The target is a PemK-like protein, a member of a family known for bacterial toxins. The binder is an antibody Fv, with VH and VL each numbered sequentially along the chain. Nothing here was tested at the bench: the structures and all effects on binding are a model's predictions.

Target: MIKGKVVLLPFPFDDLSVAKVRPAVCLTEPIGSYNHVVLAFITSQIPPDILETDFVLDARRADFTLTGLKVSSALRLHRLMTVTTSLIRCELGELSSSMKEEVDKRLRNLFEL

Starting antibody: VH: EVQLLESGGGLVQPGGSLRLSCAASGFTVSDYRMSWVRQAPGKGLEWVSAIFGSDGSTYYADSVKGRFTISRDNSKNTLYLQMNSLRAEDTAVYYCAKQQYFIDYWGQGTLVTVSS VL: DIQMTQSPSSLSASVGDRVTITCRASQSKNFVVNWYQQKPGKAPKLLIYADDELESGVPSRFSGSGSGTDFTLTISSLQPEDFATYYCQQDNFSNIYTFGQGTKVEIK

The two are predicted to dock like this:
Amino acid sequence: MIKGKVVLLPFPFDDLSVAKVRPAVCLTEPIGSYNHVVLAFITSQIPPDILETDFVLDARRADFTLTGLKVSSALRLHRLMTVTTSLIRCELGELSSSMKEEVDKRLRNLFEL
Amino acid sequence: EVQLLESGGGLVQPGGSLRLSCAASGFTVSDYRMSWVRQAPGKGLEWVSAIFGSDGSTYYADSVKGRFTISRDNSKNTLYLQMNSLRAEDTAVYYCAKQQYFIDYWGQGTLVTVSS
Amino acid sequence: DIQMTQSPSSLSASVGDRVTITCRASQSKNFVVNWYQQKPGKAPKLLIYADDELESGVPSRFSGSGSGTDFTLTISSLQPEDFATYYCQQDNFSNIYTFGQGTKVEIK
Repeated sequence: MIKGKVVLLPFPFDDLSVAKVRPAVCLTEPIGSYNHVVLAFITSQIPPDILETDFVLDARRADFTLTGLKVSSALRLHRLMTVTTSLIRCELGELSSSMKEEVDKRLRNLFEL
Repeated sequence: EVQLLESGGGLVQPGGSLRLSCAASGFTVSDYRMSWVRQAPGKGLEWVSAIFGSDGSTYYADSVKGRFTISRDNSKNTLYLQMNSLRAEDTAVYYCAKQQYFIDYWGQGTLVTVSS
Repeated sequence: DIQMTQSPSSLSASVGDRVTITCRASQSKNFVVNWYQQKPGKAPKLLIYADDELESGVPSRFSGSGSGTDFTLTISSLQPEDFATYYCQQDNFSNIYTFGQGTKVEIK
């Protein structure tokens, strides 16, 4: 199962020129014959204006270490991307069950479901 | 302070079995990806096995798959490696390793010698 | 499994020399490369992670580079304390790790 994994992948941001890998959460299992996965981005640059759909992965949480992340980060659930699994470089860790519940709640809110 | 203390190494005959232990302190074993990495005398590093976080998923190198079993006892904060059907090429120092992002702490190692 | 072929197997260099160690992967996708230093009788120490990121506390004379199948560790100005064996290691999406064979660096 890939859903809930914290992974590293090259992220084509503003200029599509990617020199470094960045963390993200897999939101789905692989889809279709091209193994597409929906991801949400993780940033260590926590925004000053946290959105209702952001989930802060605080390093002080007891379950933070399961993510494999080094520092407190924000999971930005409005920043979604679909990629083929061949773009994923490696796995860092995973979301805890409690984090997955928070993500589910925020995704339902995002999509008004 | 993080500490990893391997034990259980020794001399064993080919085809025999041995269980390695890694007692951890300063952190909770089930919170981190934990690995065994080995190094044959005078040789390089070879990753052997890992066990992941709260779900306990396990992974093995092809060279040991089916013969070695990684496990943990959370009440004792201890990682184990059960080694069965040992071969001469399994002779090595076995390191226990803790991973956050990538491996950040290693134990001192315990020597396993497989010889007639 | 992704095989990592490291070269050279050993080298001798003088203090101040630029040293380059190369690692070639058997495939071009779904892994990152980490670099470790190991001194005799000691456990390995992480130097470079995720291809080119310098680990905290590691001197800036160490750098990593590479893409696809070819990866390089560079020591820009070799110091006496850099006598060690260096290993590349792939960390992949299938959670199977492999190390290169190692490069022993000897200071003249």

The site centers on a target strand running from R89 to E94. Around it lie the helical residues T65 and L66, a loop carrying G68, L69 and K70, hydrophobic L8 and positively charged K20. Each mutant is compared with the parent, the best design up to that point.

## Mutant 1: VH 31

What happens with D to S at position 31 of VH? This CDR-H1 aspartate only grazes target T65.

Prediction: The mutation is beneficial, and the mutant becomes the parent. S31 hydrogen bonds to T65 through backbone and side chain, while VH S54 gains bonds to target E94. Removing the acid may let the loop settle closer.

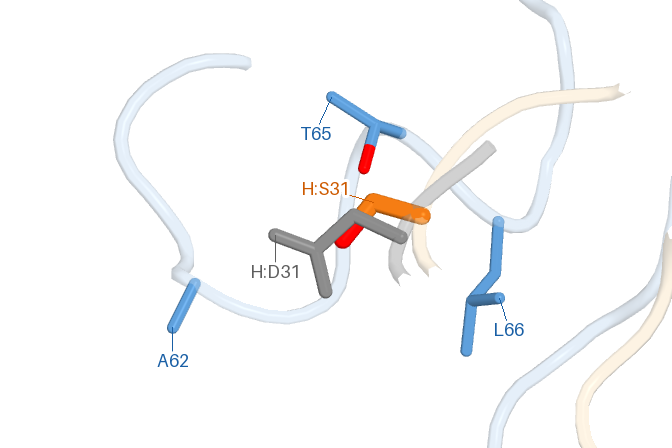
VH D31S beside target A62, T65 and L66, with the old side chain gray, the new one orange and target residues blue. The close-ups each come from a single predicted structure, whose polar contacts are dashed; some don't hold up in repeat predictions, and the text doesn't count them.

## Mutant 2: VH 54

How does S to E at position 54 of VH fare? The serine, in CDR-H2, bonds to target E94 through backbone and side chain.

Prediction: The change is neutral, so the parent stays. E54 keeps the backbone bond and rests against target L66, but brings its negative charge near E94. Packing and repulsion may cancel.

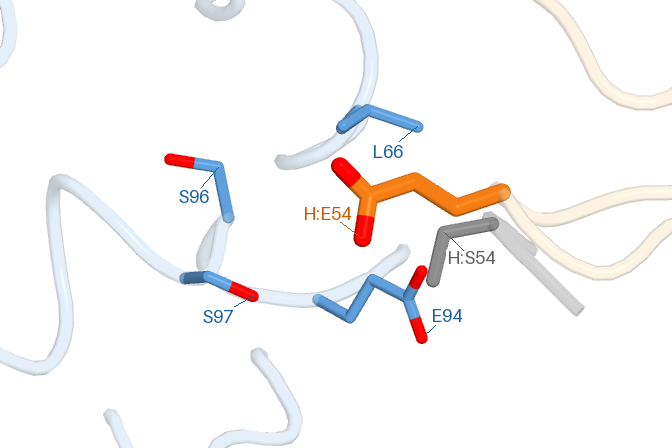
VH S54E with target L66, E94, S96 and S97.

## Mutant 3: VL 31

What does F to P at position 31 of VL do? This CDR-L1 residue pairs backbone to backbone with target R89.

Prediction: Proline is strongly deleterious, leaving no reliable model of the complex. It lacks an amide hydrogen and restricts the backbone, either of which could disrupt the pairing.

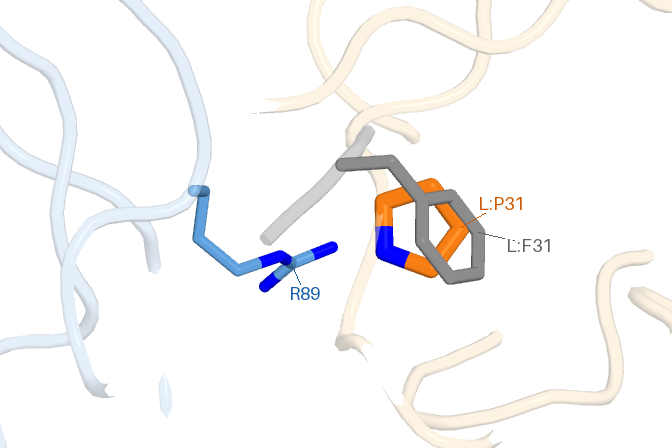
VL F31P with target R89.

## Mutant 4: VH 31, VL 31 and VL 91

What if S to D at position 31 of VH joins F to V at position 31 and D to N at position 91 of VL? VH S31 bonds to target T65, VL F31 pairs with R89, and VL D91 in CDR-L3 brushes R89 and C90.

Prediction: Together they are strongly deleterious, and the binder cannot be placed with confidence. Restoring the aspartate undoes an earlier gain, but the loss cannot be assigned to any one mutation.

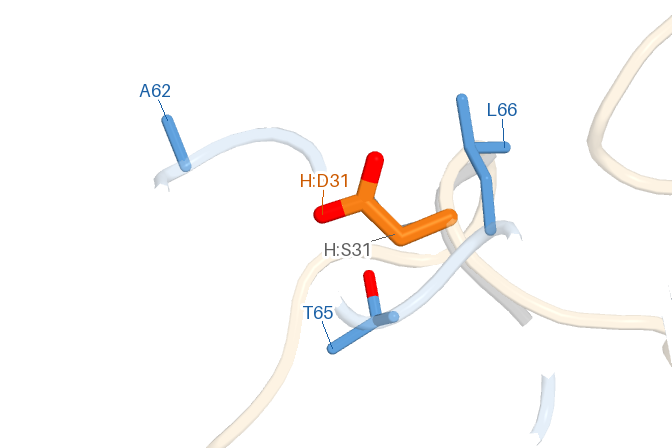
VH S31D near target A62, T65 and L66, with the mutant laid onto the parent's pose.

## Mutant 5: VH 33

What follows from R to S at position 33 of VH? This CDR-H1 arginine hydrogen bonds to the backbone of target E91.

Prediction: The effect is strongly deleterious, with no dependable binding pose. Serine probably lacks the reach and positive charge that suit this acidic stretch.

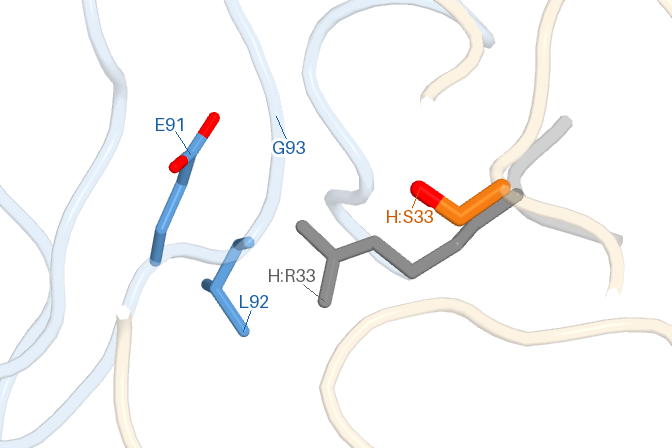
VH R33S near target E91, L92 and G93, with the mutant overlaid on the parent's pose.

## Mutant 6: VL 91

And D to Q at position 91 of VL? The aspartate lightly touches target R89 and C90.

Prediction: Glutamine is beneficial and is carried forward. Its contacts remain faint, now including target E91, and do not explain the gain. Removing a negative charge near that glutamate may help.

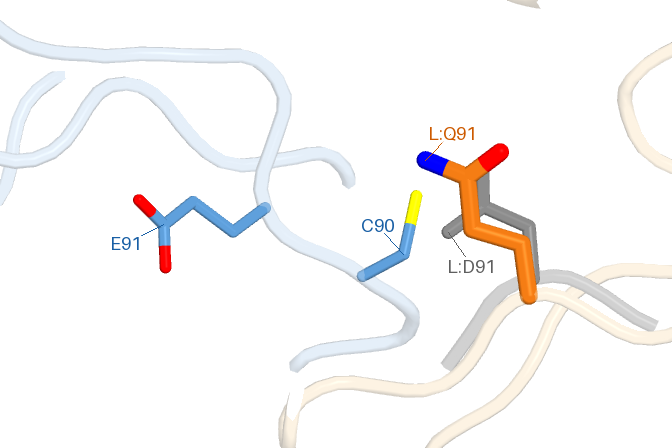
VL D91Q with target C90 and E91.

## Mutant 7: VH 54

How does S to E at position 54 of VH behave in this parent? The serine still bonds to target E94.

Prediction: It is neutral again and is not kept. E54 retains the backbone bond and contacts target L66 and S96, but the nearby charge of E94 may offset that packing.

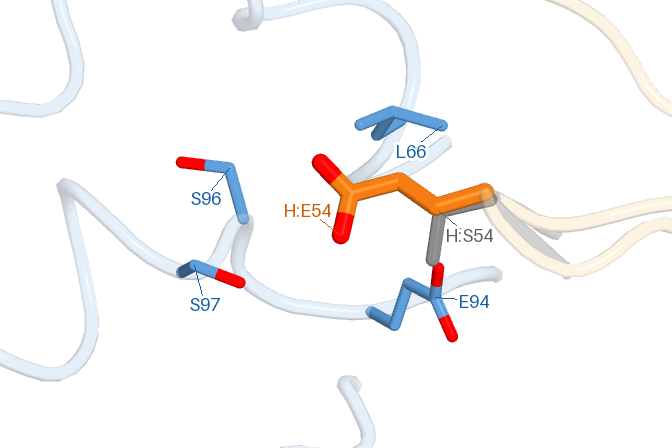
VH S54E among target L66, E94, S96 and S97.

## Mutant 8: VH 31

What about S to R at position 31 of VH? In this parent, the serine holds target T65 through a backbone hydrogen bond.

Prediction: The swap is neutral, and serine stays. Arginine makes the same bond, suggesting that backbone placement and the absence of an acid matter more here than size.

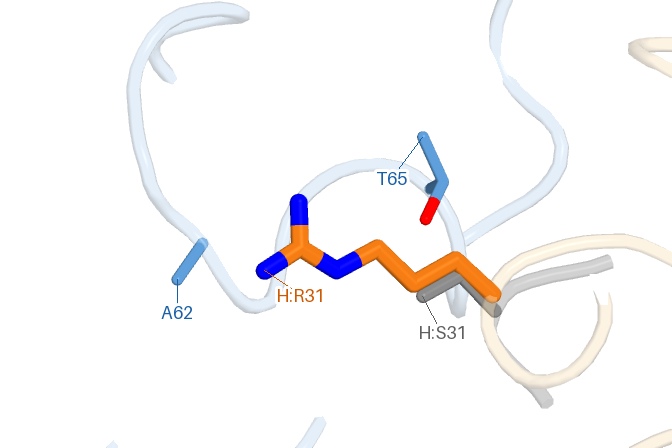
VH S31R with target A62 and T65.

## Mutant 9: VH 99

What comes of Q to K at position 99 of VH? This CDR-H3 glutamine has no consistent contact with the target.

Prediction: Lysine is deleterious and is set aside. It gains a hydrogen bond to the backbone of target L92, so the contacts leave the loss unexplained.

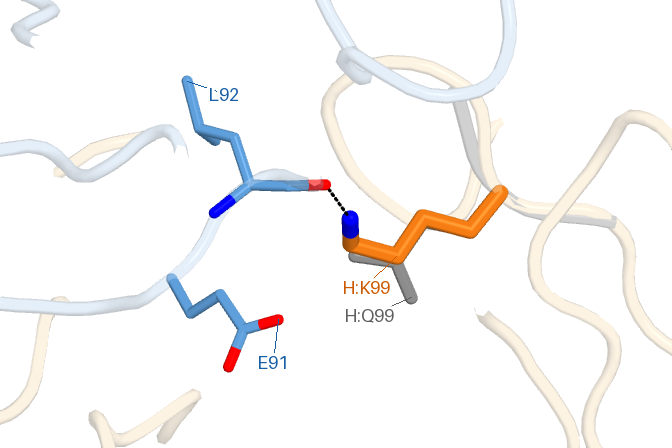
VH Q99K with target E91 and L92.

## Mutant 10: VH 54, VH 99 and VL 93

What if S to E at position 54 and Q to K at position 99 of VH accompany F to I at position 93 of VL? S54 bonds to target E94, Q99 makes no lasting contact, and F93 in CDR-L3 lies against target I2, I88 and C90.

Prediction: The combination is beneficial, and all three mutations enter the parent. E54 now hydrogen bonds to target S97, K99 has no stable partner, and I93 packs only against I88. Neither VH mutation helped alone, but the VL mutation is not tested by itself, so the gain belongs to the set.

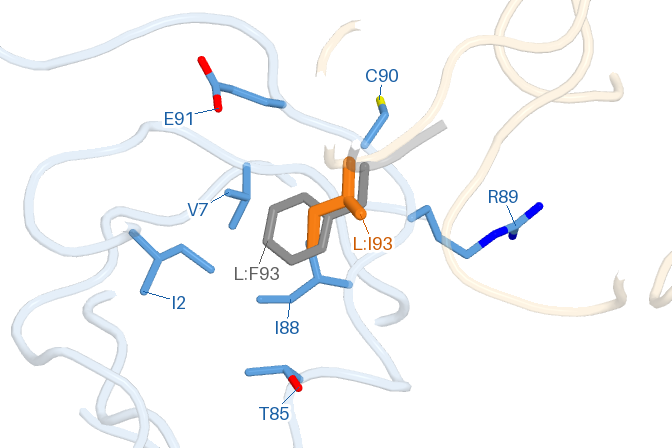
VL F93I with target I2, V7, T85, I88, R89, C90 and E91.

## Mutant 11: VH 101, VL 31 and VL 91

How does Y to F at position 101 of VH fare with F to L at position 31 and Q to N at position 91 of VL? Y101 in CDR-H3 pairs with the backbone of target G68 and packs against K70 and L92. F31 bonds to target R89, and Q91 skims R89 through E91.

Prediction: This mutant is strongly deleterious. F101 still packs but loses the G68 bond, L31 keeps the R89 bonds, and N91 falls short of E91. A shifted CDR-H3 could contribute, though no mutation is isolated.

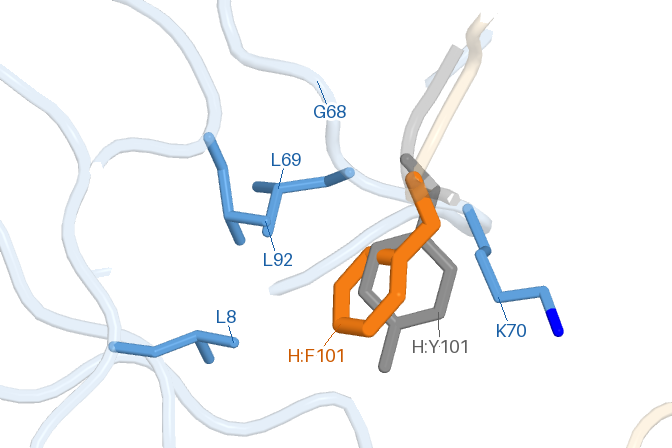
VH Y101F with target L8, G68, L69, K70 and L92.

## Mutant 12: VH 101, VH 102 and VL 92

What about Y to L at position 101 and F to V at position 102 of VH, plus N to T at position 92 of VL? Y101 engages target G68, K70 and L92, F102 covers L8 and L92, and VL N92 barely reaches R89 through E91.

Prediction: The result is strongly deleterious. L101 loses the G68 bond, V102 loses steady contact, and T92 remains peripheral. Smaller side chains probably cover this hydrophobic patch poorly, although the three effects cannot be separated.

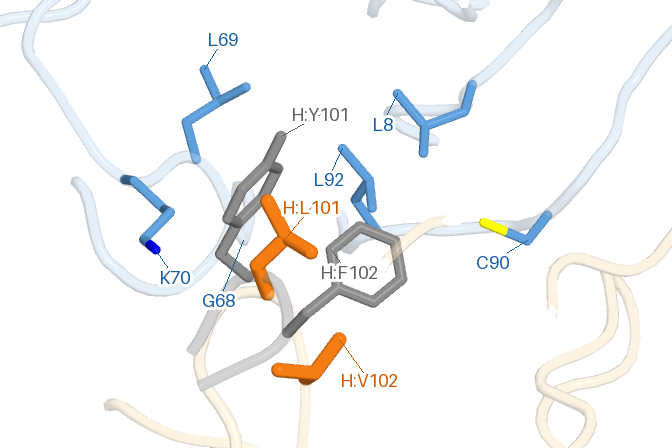
VH Y101L and F102V with target L8, G68, L69, K70, C90 and L92.

## Mutant 13: VH 33

What does R to K at position 33 of VH do? The arginine now only brushes target E91, L92 and G93.

Prediction: Lysine is neutral, and the parent is unchanged. It grazes E91. Given the loss with serine in an earlier parent, length or positive charge seems to matter more than a particular bond.

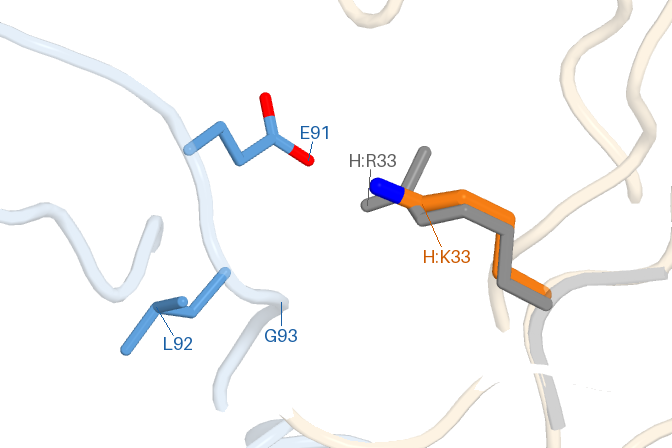
VH R33K with target E91, L92 and G93.

## Mutant 14: VL 53

How about E to V at position 53 of VL? This CDR-L2 glutamate forms a salt bridge with target K20.

Prediction: The mutation is neutral and is not adopted. Valine makes no lasting contact, so the bridge appears to contribute little, perhaps because water competes for both charges.

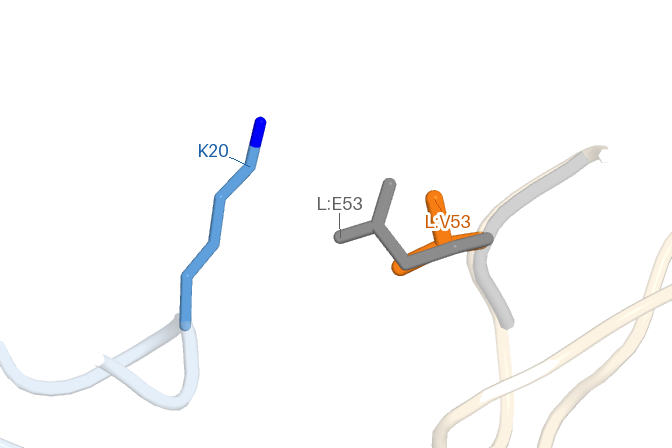
VL E53V with target K20.

## Mutant 15: VL 93

What happens with I to L at position 93 of VL? The isoleucine sits against target I88.

Prediction: The outcome is neutral, so isoleucine remains. Leucine also reaches target I2 and C90, but broader hydrophobic contact apparently adds little here.

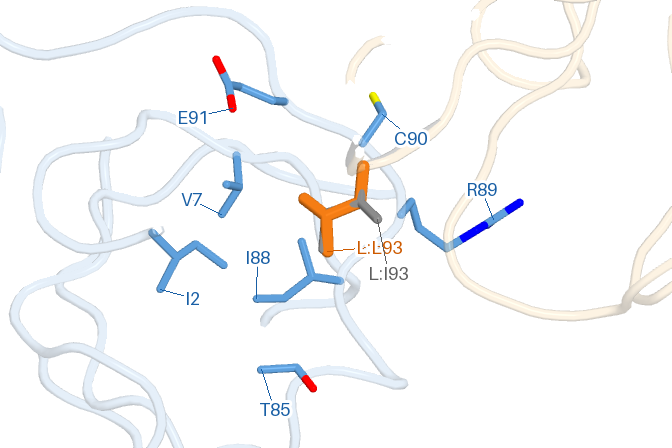
VL I93L with target I2, V7, T85, I88, R89, C90 and E91.

## The best design

Mutant 10 is the best overall, predicted to be far better than the start and modelled with a confident interface. It carries S31, E54 and K99 in VH, and Q91 and I93 in VL.

Final antibody: VH: EVQLLESGGGLVQPGGSLRLSCAASGFTVSSYRMSWVRQAPGKGLEWVSAIFGEDGSTYYADSVKGRFTISRDNSKNTLYLQMNSLRAEDTAVYYCAKKQYFIDYWGQGTLVTVSS VL: DIQMTQSPSSLSASVGDRVTITCRASQSKNFVVNWYQQKPGKAPKLLIYADDELESGVPSRFSGSGSGTDFTLTISSLQPEDFATYYCQQQNISNIYTFGQGTKVEIK

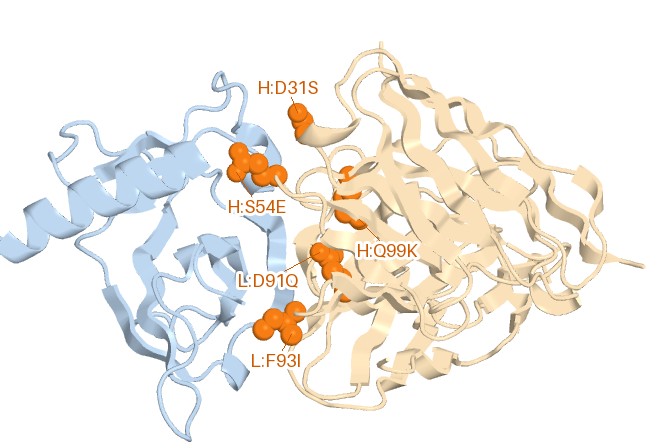
The final complex, target pale blue and binder pale orange, with side chains that differ from the start as orange spheres.

## What this target wants

The predictions favor backbone hydrogen bonds surrounding a hydrophobic patch. VL 31 pairs with target R89, VH 101 with G68, and VH 31 bonds to T65. Keep phenylalanine at VL 31 and avoid proline there. At VH 31, serine or arginine is preferred to aspartate.

Aromatic VH Y101 and F102 cover target K70, L92 and L8 and are best retained, though the evidence comes from combined mutations. Near target E91, the predictions favor a long, positive side chain at VH 33, rather than serine, and glutamine over aspartate at VL 91.

VL 93 accepts isoleucine or leucine against target I88, and the salt bridge from VL 53 looks dispensable. VH E54 and K99 are favored only in combination with VL I93, so avoid introducing that lysine alone.